User: A helical surface that mixes acidic side chains with arginines and hydrophobic patches poses a chemical problem: a charge that suits one residue may repel its neighbour. How does an antibody Fv handle such a site on the DUF3135 domain-containing protein from Pseudomonas?

Target: MSDDLQLPDLETWQRLFDDQTLWQQSPDAHYFDLQRIADDLLGQGAIDLEQWQLLRAKADDLHKQTPEVNVARELEDPEA

Starting design: VH: EVQLVESGGGLVKPGGSLRLSCAASGFTIRNHYMHWVRQTPEKRLEWVATIGPYVDDTYFPDSVKGRFTISRDNAKNSLYLQMNSLRAEDTAVYYCARYAPSDYSYYSRVMDVWGQGTTVTVSS VL: DIVMTQTPLSLSVTPGQPASISCKSSQRLLRFNGLSYLNWYLQKPGQSPQLLIYYGSNRFSGVPDRFSGSGSGTDFTLKISRVEAEDVGVYYCMQAVQPPLTFGGGTKVEIK

The predicted pose of the binder on its target:
């Protein structure tokens, strides 16, 4: 009753995680946004360590789904 | 008052090792992203290491990855940079810096406090 | 890697006149929360870098209001409305979007 199941910033993490346009635009930046939000939530006490581990694992799995971007980064164009 | 003080710099030959220390006061180092940033003789600033709060995740640029390690001792409120296999291009003034405290704006990505720096010279 | 390009490399300014420094990034620095993770630092002679502007346009505590920052997703400007002798030093922009954290090459500001 007094414990709303929605932690203050967990909704923000989930909306970001689900935003495919943002992660396709900037996969590395999106990944580190997700990690930083999860770290802040843990530090503020809004999530526990098990929840933190789950959020980090989900972000890691999403980051692994961008192999074309990783191959493109190994190309000779440094401006990318 | 928030303060960071580096020490441990010196002259070392290529291939050698050196350990830098950064003593923090006025805040708890455990709660912050902490960084090492170096300034080359050409006055370029280069990020060299980050350690995250609480779980101590570490990050390095390719130029030092595998040669440098970053750690903290929460009991001494101190940050360390272990530098191995040093090269001439590692010659620089080394600063420690913190990211500012987070609030409900989710995170801070601002190096609001820097130390005074400690000089490392790698020369034959 | 996000490449940060500053221009000019040096700037000689008559006291009391304005100055403007450009910083361009190879990728957008604007994130989902509406913040651009672009910071400006000043290194005065013999000192460590000090924060001037954070997130593109926010003055850090104690920074005079003659300093202002502006910019879009890749193009950022630091302006000094009236340069004073104490403003001499090297100005650096920095992106905090993703590792590796990268700095611009610096702009040296001098009084002529």
């Amino acid at each position: 009753m007094s414990d709303d199941l929605q932690l203050p910033d967990l909704e923000t993490w989930q909306r970001l995680f689900d935003d495919q346009t943002l992660w396709q635009q900037s996969p590395d930046a999106h990944y580190f946004d997700l990690q930083r939000i999860a770290d802040d939530l843990l530090g503020q006490g809004a999530i526990d360590l098990e929840q933190w581990q789950l959020l980090r694992a989900k972000a890691d799995d999403l980051h692994k789904q961008t192999p074309e971007v990783n191959v493109a980064r190994e190309l000779e164009d440094p401006e990318a | 008052e928030v303060q960071l003080v580096e020490s441990g710099g010196g002259l070392v030959k290529p291939g050698g090792s050196l350990r830098l220390s950064c003593a923090a006061s006025g805040f708890t180092i455990r709660n912050h992203y902490m960084h090492w940033v170096r300034q080359t003789p050409e006055k370029r600033l280069e990020w060299v290491a980050t350690i995250g709060p609480y779980v101590d995740d570490t990050y390095f640029p390719d130029s030092v990855k595998g040669r440098f390690t970053i750690s903290r001792d929460n009991a001494k409120n101190s940050l360390y940079l272990q530098m191995n296999s040093l090269r001439a291009e590692d010659t620089a003034v080394y600063y420690c810096a913190r990211y500012a405290p987070s609030d409900y704006s989710y995170y801070s990505r601002v190096m609001d406090v820097w130390g005074q720096g400690t000089t490392v010279t790698v020369s034959s | 890697d996000i490449v940060m390009t500053q221009t000019p490399l040096s700037l000689s300014v008559t006291p009391g006149q304005p100055a403007s420094i450009s910083c361009k990034s190879s990728q957008r620095l604007l994130r989902f929360n509406g913040l651009s993770y672009l910071n400006w630092y000043l290194q005065k002679p013999g000192q460590s870098p000090q924060l001037l502007i954070y997130y593109g346009s926010n003055r850090f505590s104690g920074v005079p209001d003659r300093f202002s920052g502006s910019g879009s997703g890749t193009d950022f400007t630091l302006k000094i409305s009236r340069v004073e002798a104490e403003d001499v030093g090297v100005y650096y922009c920095m992106q905090a979007v993703q590792p590796p954290l990268t700095f611009g090459g610096g702009t040296k500001v001098e009084i002529k």

Advisor: Every structure and every effect on binding here is computed, with nothing measured in an assay. Binder residues carry VH or VL, and numbering runs sequentially along each chain.

User: The starting design is the current lead. Its VL R31, in CDR-L1, rests against target A29 and forms a salt bridge with target D33. Is the VL R31K mutant predicted to bind more strongly?

Advisor: No, it is predicted to bind far more weakly. No reliable bound arrangement emerges, so its contacts are unknown. Lysine keeps the charge, which suggests that arginine's reach or its flat, hydrogen-bonding guanidinium group matters too.

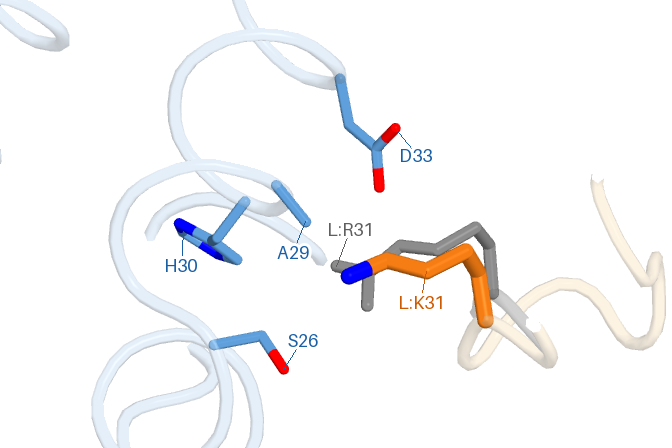
VL R31K laid onto the earlier pose, with the old side chain gray, the new one orange and target S26, A29, H30 and D33 blue. These views use one predicted model apiece and draw its polar contacts as dashes; the text counts only contacts that most of the models share.

User: After VL R31L replaces that same arginine, does binding go down?

Advisor: Yes, predicted binding drops steeply, and the complex cannot be placed with confidence. Leucine offers hydrocarbon for packing but cannot pair with target D33, a likely cause.

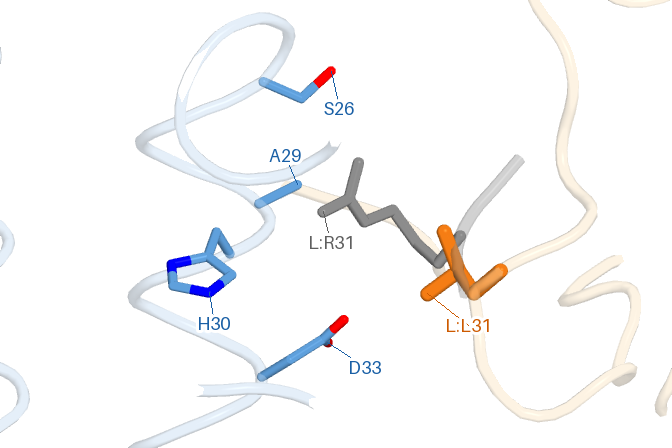
VL R31L with target S26, A29, H30 and D33.

User: Does VL R31G, which removes the side chain, bring stronger binding than the current lead's?

Advisor: No, modelled binding weakens. Glycine only grazes target D33, and the binder shifts. The VH S108 backbone now hydrogen-bonds to target R36, VH R109 leans on that arginine, and the VL F32 backbone hydrogen-bonds to target D33. These contacts may partly offset the missing salt bridge.

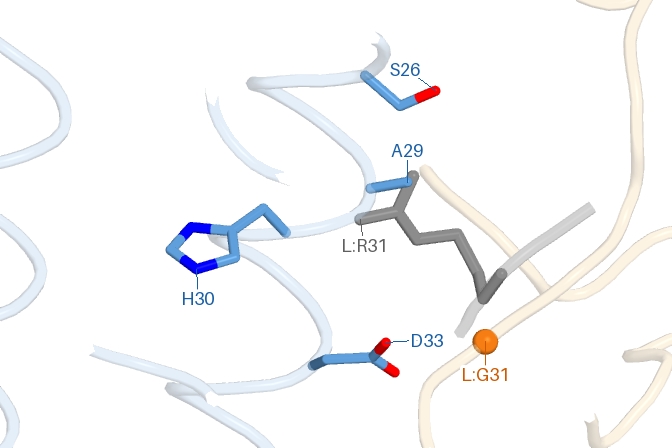
VL R31G with target S26, A29, H30 and D33.

User: Gain, loss or no change from VL R31S, with a small hydroxyl side chain in the arginine's place?

Advisor: A large predicted loss. The binder moves, and serine hardly reaches target D33. A short polar group seems a poor substitute for a long charged one.

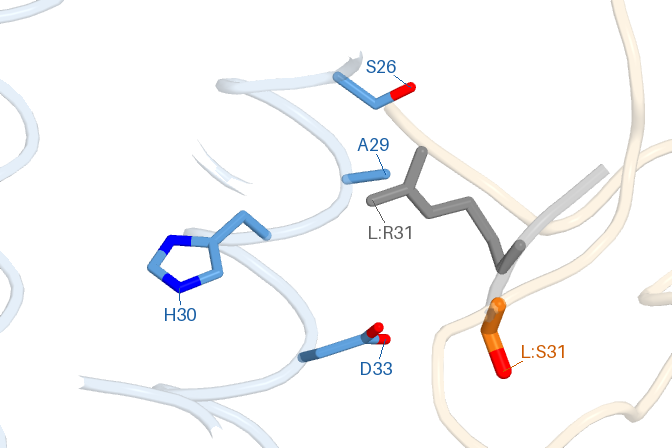
VL R31S with target S26, A29, H30 and D33.

User: VH V55, in CDR-H2, lies against target W52. Is the VH V55Q mutant expected to bind more strongly?

Advisor: Yes, it is predicted to bind more strongly and becomes the current lead. Glutamine keeps the tryptophan contact while the binder repositions, adding a hydrogen bond from VH Y59 to target R56 and contact between VH Y106 and target L5. The longer, more flexible side chain may allow a better fit elsewhere.

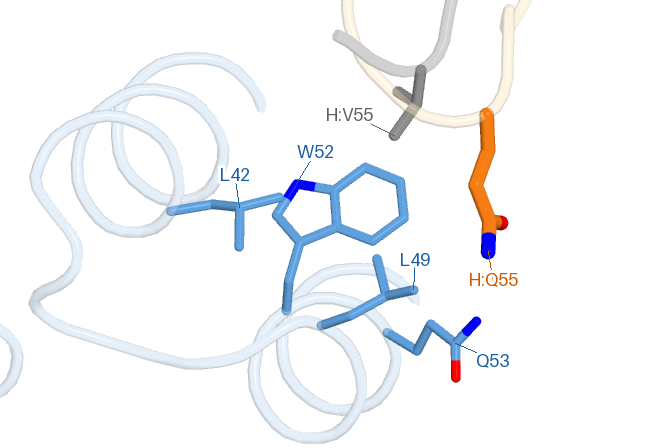
VH V55Q with target L42, L49, W52 and Q53.

User: VH R109, in CDR-H3, forms a salt bridge with target D33 but sits near the positive target R36. Does binding fall after VH R109K?

Advisor: Yes, computed binding falls sharply, with no dependable geometry to inspect. Lysine presumably retains the repulsion from target R36 while engaging target D33 less well.

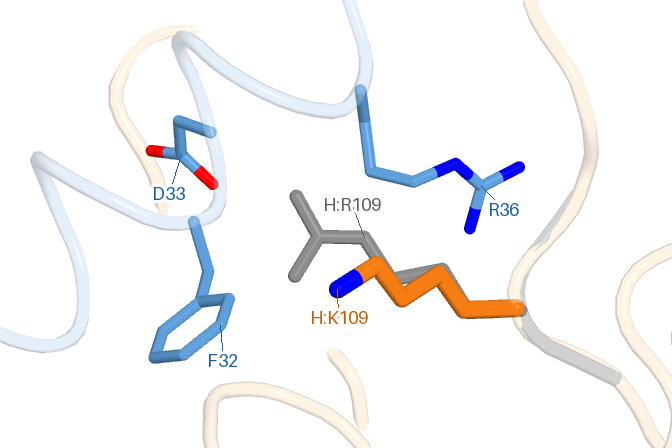
VH R109K laid onto the earlier pose, with target F32, D33 and R36.

User: VL P99, in CDR-L3, sits against target F32. Does VL P99V give stronger binding than the current lead's?

Advisor: No, predicted binding weakens greatly, and the binder's placement is uncertain. Valine is also nonpolar, so proline's contribution probably lies in shaping the loop or fitting its ring against the aromatic side chain.

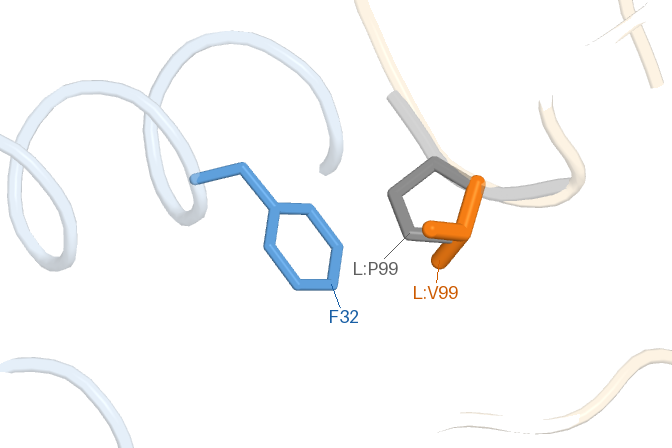
VL P99V laid onto the earlier pose, with target F32.

User: Next door, VL Q98 touches target D28 and hydrogen-bonds to the backbone of target A29. Gain, loss or no change from VL Q98L?

Advisor: A predicted loss. Leucine contacts target D28, A29 and F32, but its side chain cannot hydrogen-bond. The binder shifts, losing the bond from VH Y59 to target R56 and the contact of VL V97 with target A29. Glutamine's amide may help hold the whole interface in register.

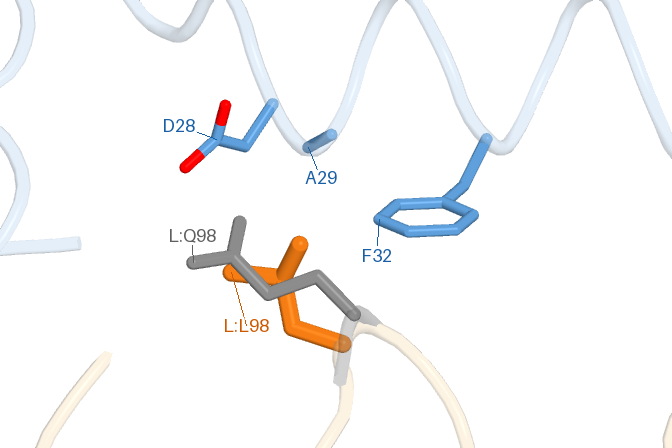
VL Q98L with target D28, A29 and F32.

User: VH Y99, in CDR-H3, has no consistent contact with the target. Is the VH Y99E mutant predicted to bind more strongly?

Advisor: Yes, stronger binding is predicted, and this edit joins VH V55Q in the current lead. Glutamate forms a salt bridge with target R36, although VH Y106 loses touch with target L5. The new charge pair probably explains the gain, and may also ease the repulsion between target R36 and VH R109.

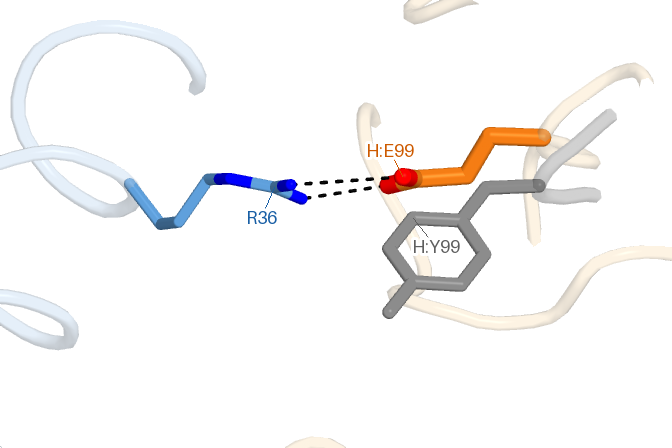
VH Y99E with target R36.

User: VL R31 still meets target A29 and pairs with target D33. Does binding go down after VL R31Y?

Advisor: Yes, modelled binding goes down a long way, and no convincing complex emerges. Tyrosine's bulk and hydroxyl apparently cannot replace a guanidinium group beside the aspartate.

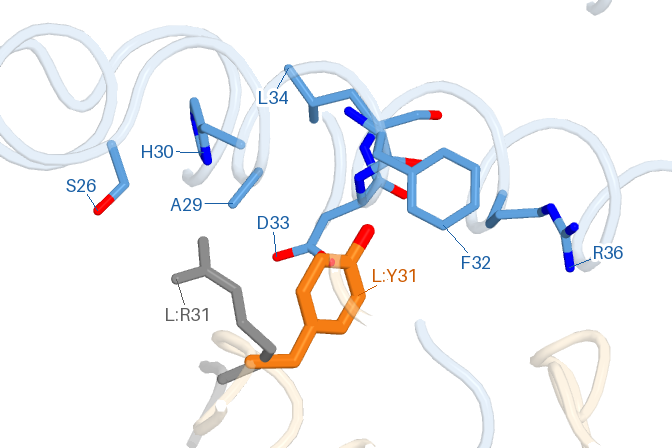
VL R31Y laid onto the earlier pose, with target residues including A29, H30, F32 and D33.

User: VH Y104, in CDR-H3, only brushes target S2, L5 and L7. Does VH Y104N strengthen binding?

Advisor: No, predicted binding roughly matches the current lead's, so the tyrosine stays. Asparagine makes no lasting contact, suggesting that those glancing touches near the target's N-terminus contribute little.

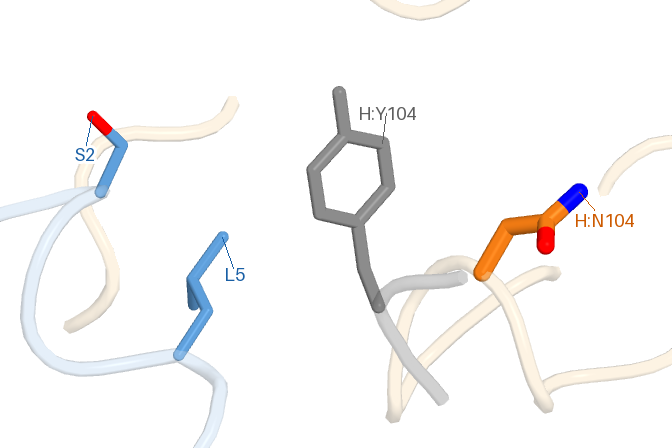
VH Y104N with target S2 and L5.

User: VH Y106 rests on target D40 and hydrogen-bonds to it through its own backbone. Gain, loss or no change from VH Y106F?

Advisor: Essentially no predicted change, and the edit is not kept. Phenylalanine preserves the backbone bond and lies against target L7, G43 and Q44. The hydroxyl looks dispensable, as that bond does not use it.

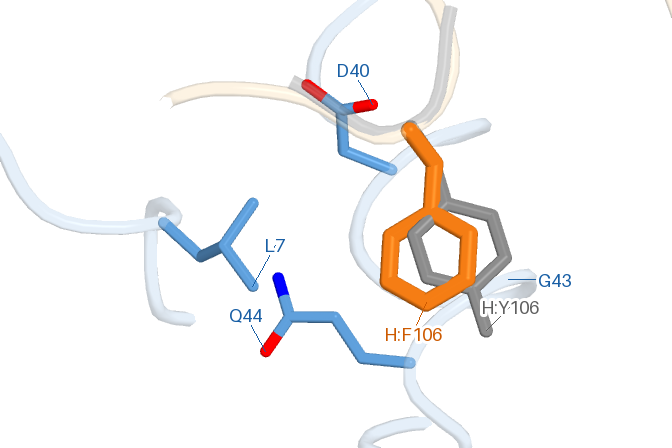
VH Y106F with target L7, D40, G43 and Q44.

User: VL F32, in CDR-L1, nestles against target L16, D33 and I37. Is the VL F32V mutant expected to bind more strongly?

Advisor: No, its computed binding is comparable, and the current lead stands. Valine contacts target L16 and L22, so one set of nonpolar contacts may substitute for another.

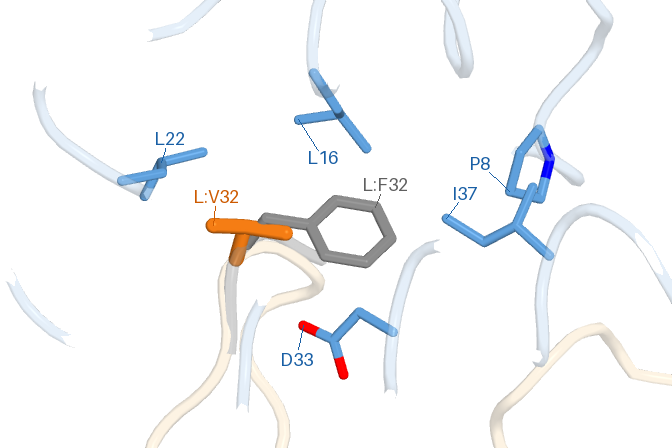
VL F32V with target P8, L16, L22, D33 and I37.

User: In the current lead, VH Y107 of CDR-H3 makes only faint contact with target R36 and D40. Does binding drop after VH Y107F?

Advisor: No, it stays about level in the prediction, and the edit is left out. Phenylalanine rests against target D39 and D40, its backbone hydrogen-bonds to target R36, and VH Y33 gains a hydrogen bond to target R56. The contacts do not explain why no benefit follows.

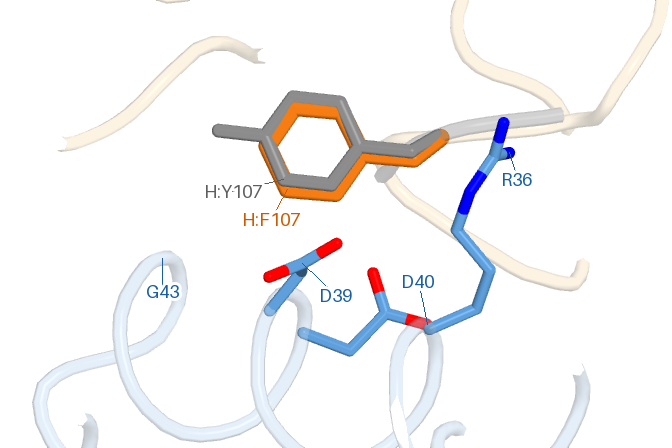
VH Y107F with target R36, D39, D40 and G43.

User: VH R109 now touches target F32, while still pairing with target D33 close to target R36. Does reversing its charge with VH R109D bring stronger binding?

Advisor: No, predicted binding weakens severely. Aspartate keeps the contact with target F32 and forms a salt bridge with target R36, but the bridge to target D33 is gone. It may repel that acid, and target R36 already has a partner in VH E99. Together with the lysine mutant, this points to a specific need for arginine.

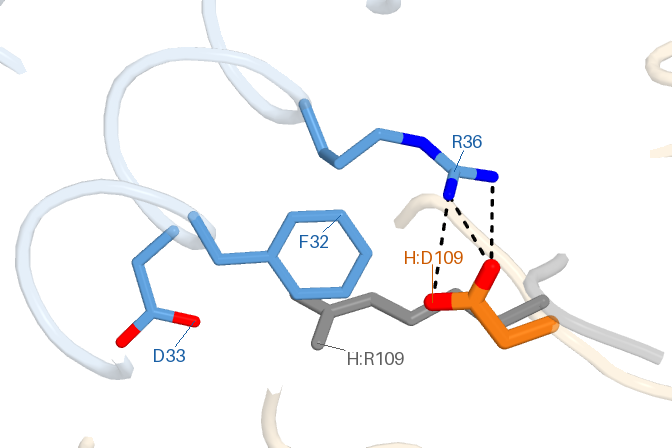
VH R109D with target F32, D33 and R36.

User: VL F32I puts isoleucine where the ring meets target L16, D33 and I37. Gain, loss or no change?

Advisor: No appreciable change is predicted, so phenylalanine remains. Like valine, isoleucine touches target L16 and L22. This patch seems to accept branched and aromatic hydrophobic side chains alike.

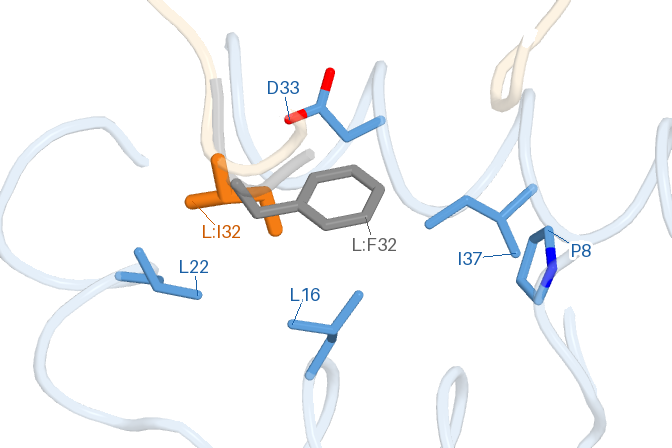
VL F32I with target P8, L16, L22, D33 and I37.

User: VH S105, in CDR-H3, hydrogen-bonds to target D40. Is the VH S105G mutant predicted to bind more strongly?

Advisor: No, it is predicted to bind comparably, and serine is retained. Glycine loses the bond and scarcely meets target D40. That bond may be worth little in competition with water.

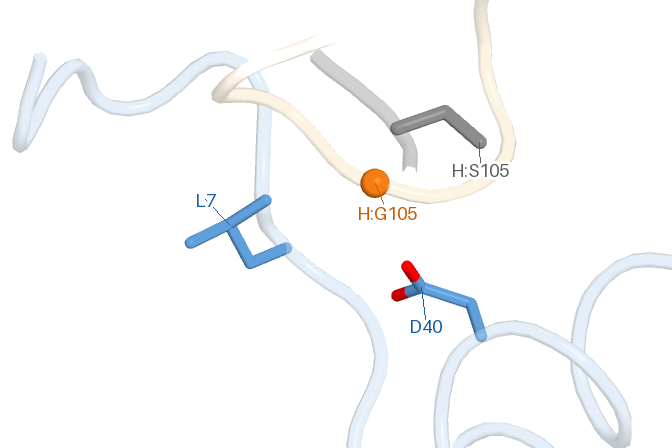
VH S105G with target L7 and D40.

User: Which design comes out best overall?

Advisor: The one carrying VH V55Q and VH Y99E. It is predicted to bind far better than the starting design, and its interface is modelled with confidence.

Final design: VH: EVQLVESGGGLVKPGGSLRLSCAASGFTIRNHYMHWVRQTPEKRLEWVATIGPYQDDTYFPDSVKGRFTISRDNAKNSLYLQMNSLRAEDTAVYYCAREAPSDYSYYSRVMDVWGQGTTVTVSS VL: DIVMTQTPLSLSVTPGQPASISCKSSQRLLRFNGLSYLNWYLQKPGQSPQLLIYYGSNRFSGVPDRFSGSGSGTDFTLKISRVEAEDVGVYYCMQAVQPPLTFGGGTKVEIK

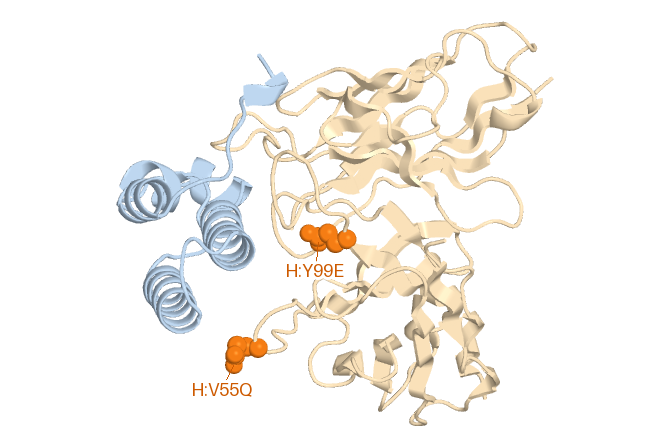
The whole final complex, with the target pale blue, the binder pale orange and the side chains changed by VH V55Q and VH Y99E as orange spheres.

User: What does this target want from a binder?

Advisor: The predictions favor a separate partner for each of two neighbouring, opposite charges: arginines at VL 31 and VH 109 for target D33, and glutamate at VH 99 for target R36. They also favor proline at VL 99 against target F32, glutamine at VL 98 for the backbone of target A29, and glutamine over valine at VH 55 beside target W52. In the modelled complex, VH Y33 and Y54 add aromatic packing around target D39, while VH D57 and Y59 engage target R56, though no mutant tests these four.

There is more freedom at VL 32, among the hydrophobic side chains tried, and at VH 104 to 107, where each edit leaves predicted binding about level. The changes to avoid are replacing either key arginine, even with lysine, giving up the proline, and trading the hydrogen bond of VL Q98 for nonpolar contact.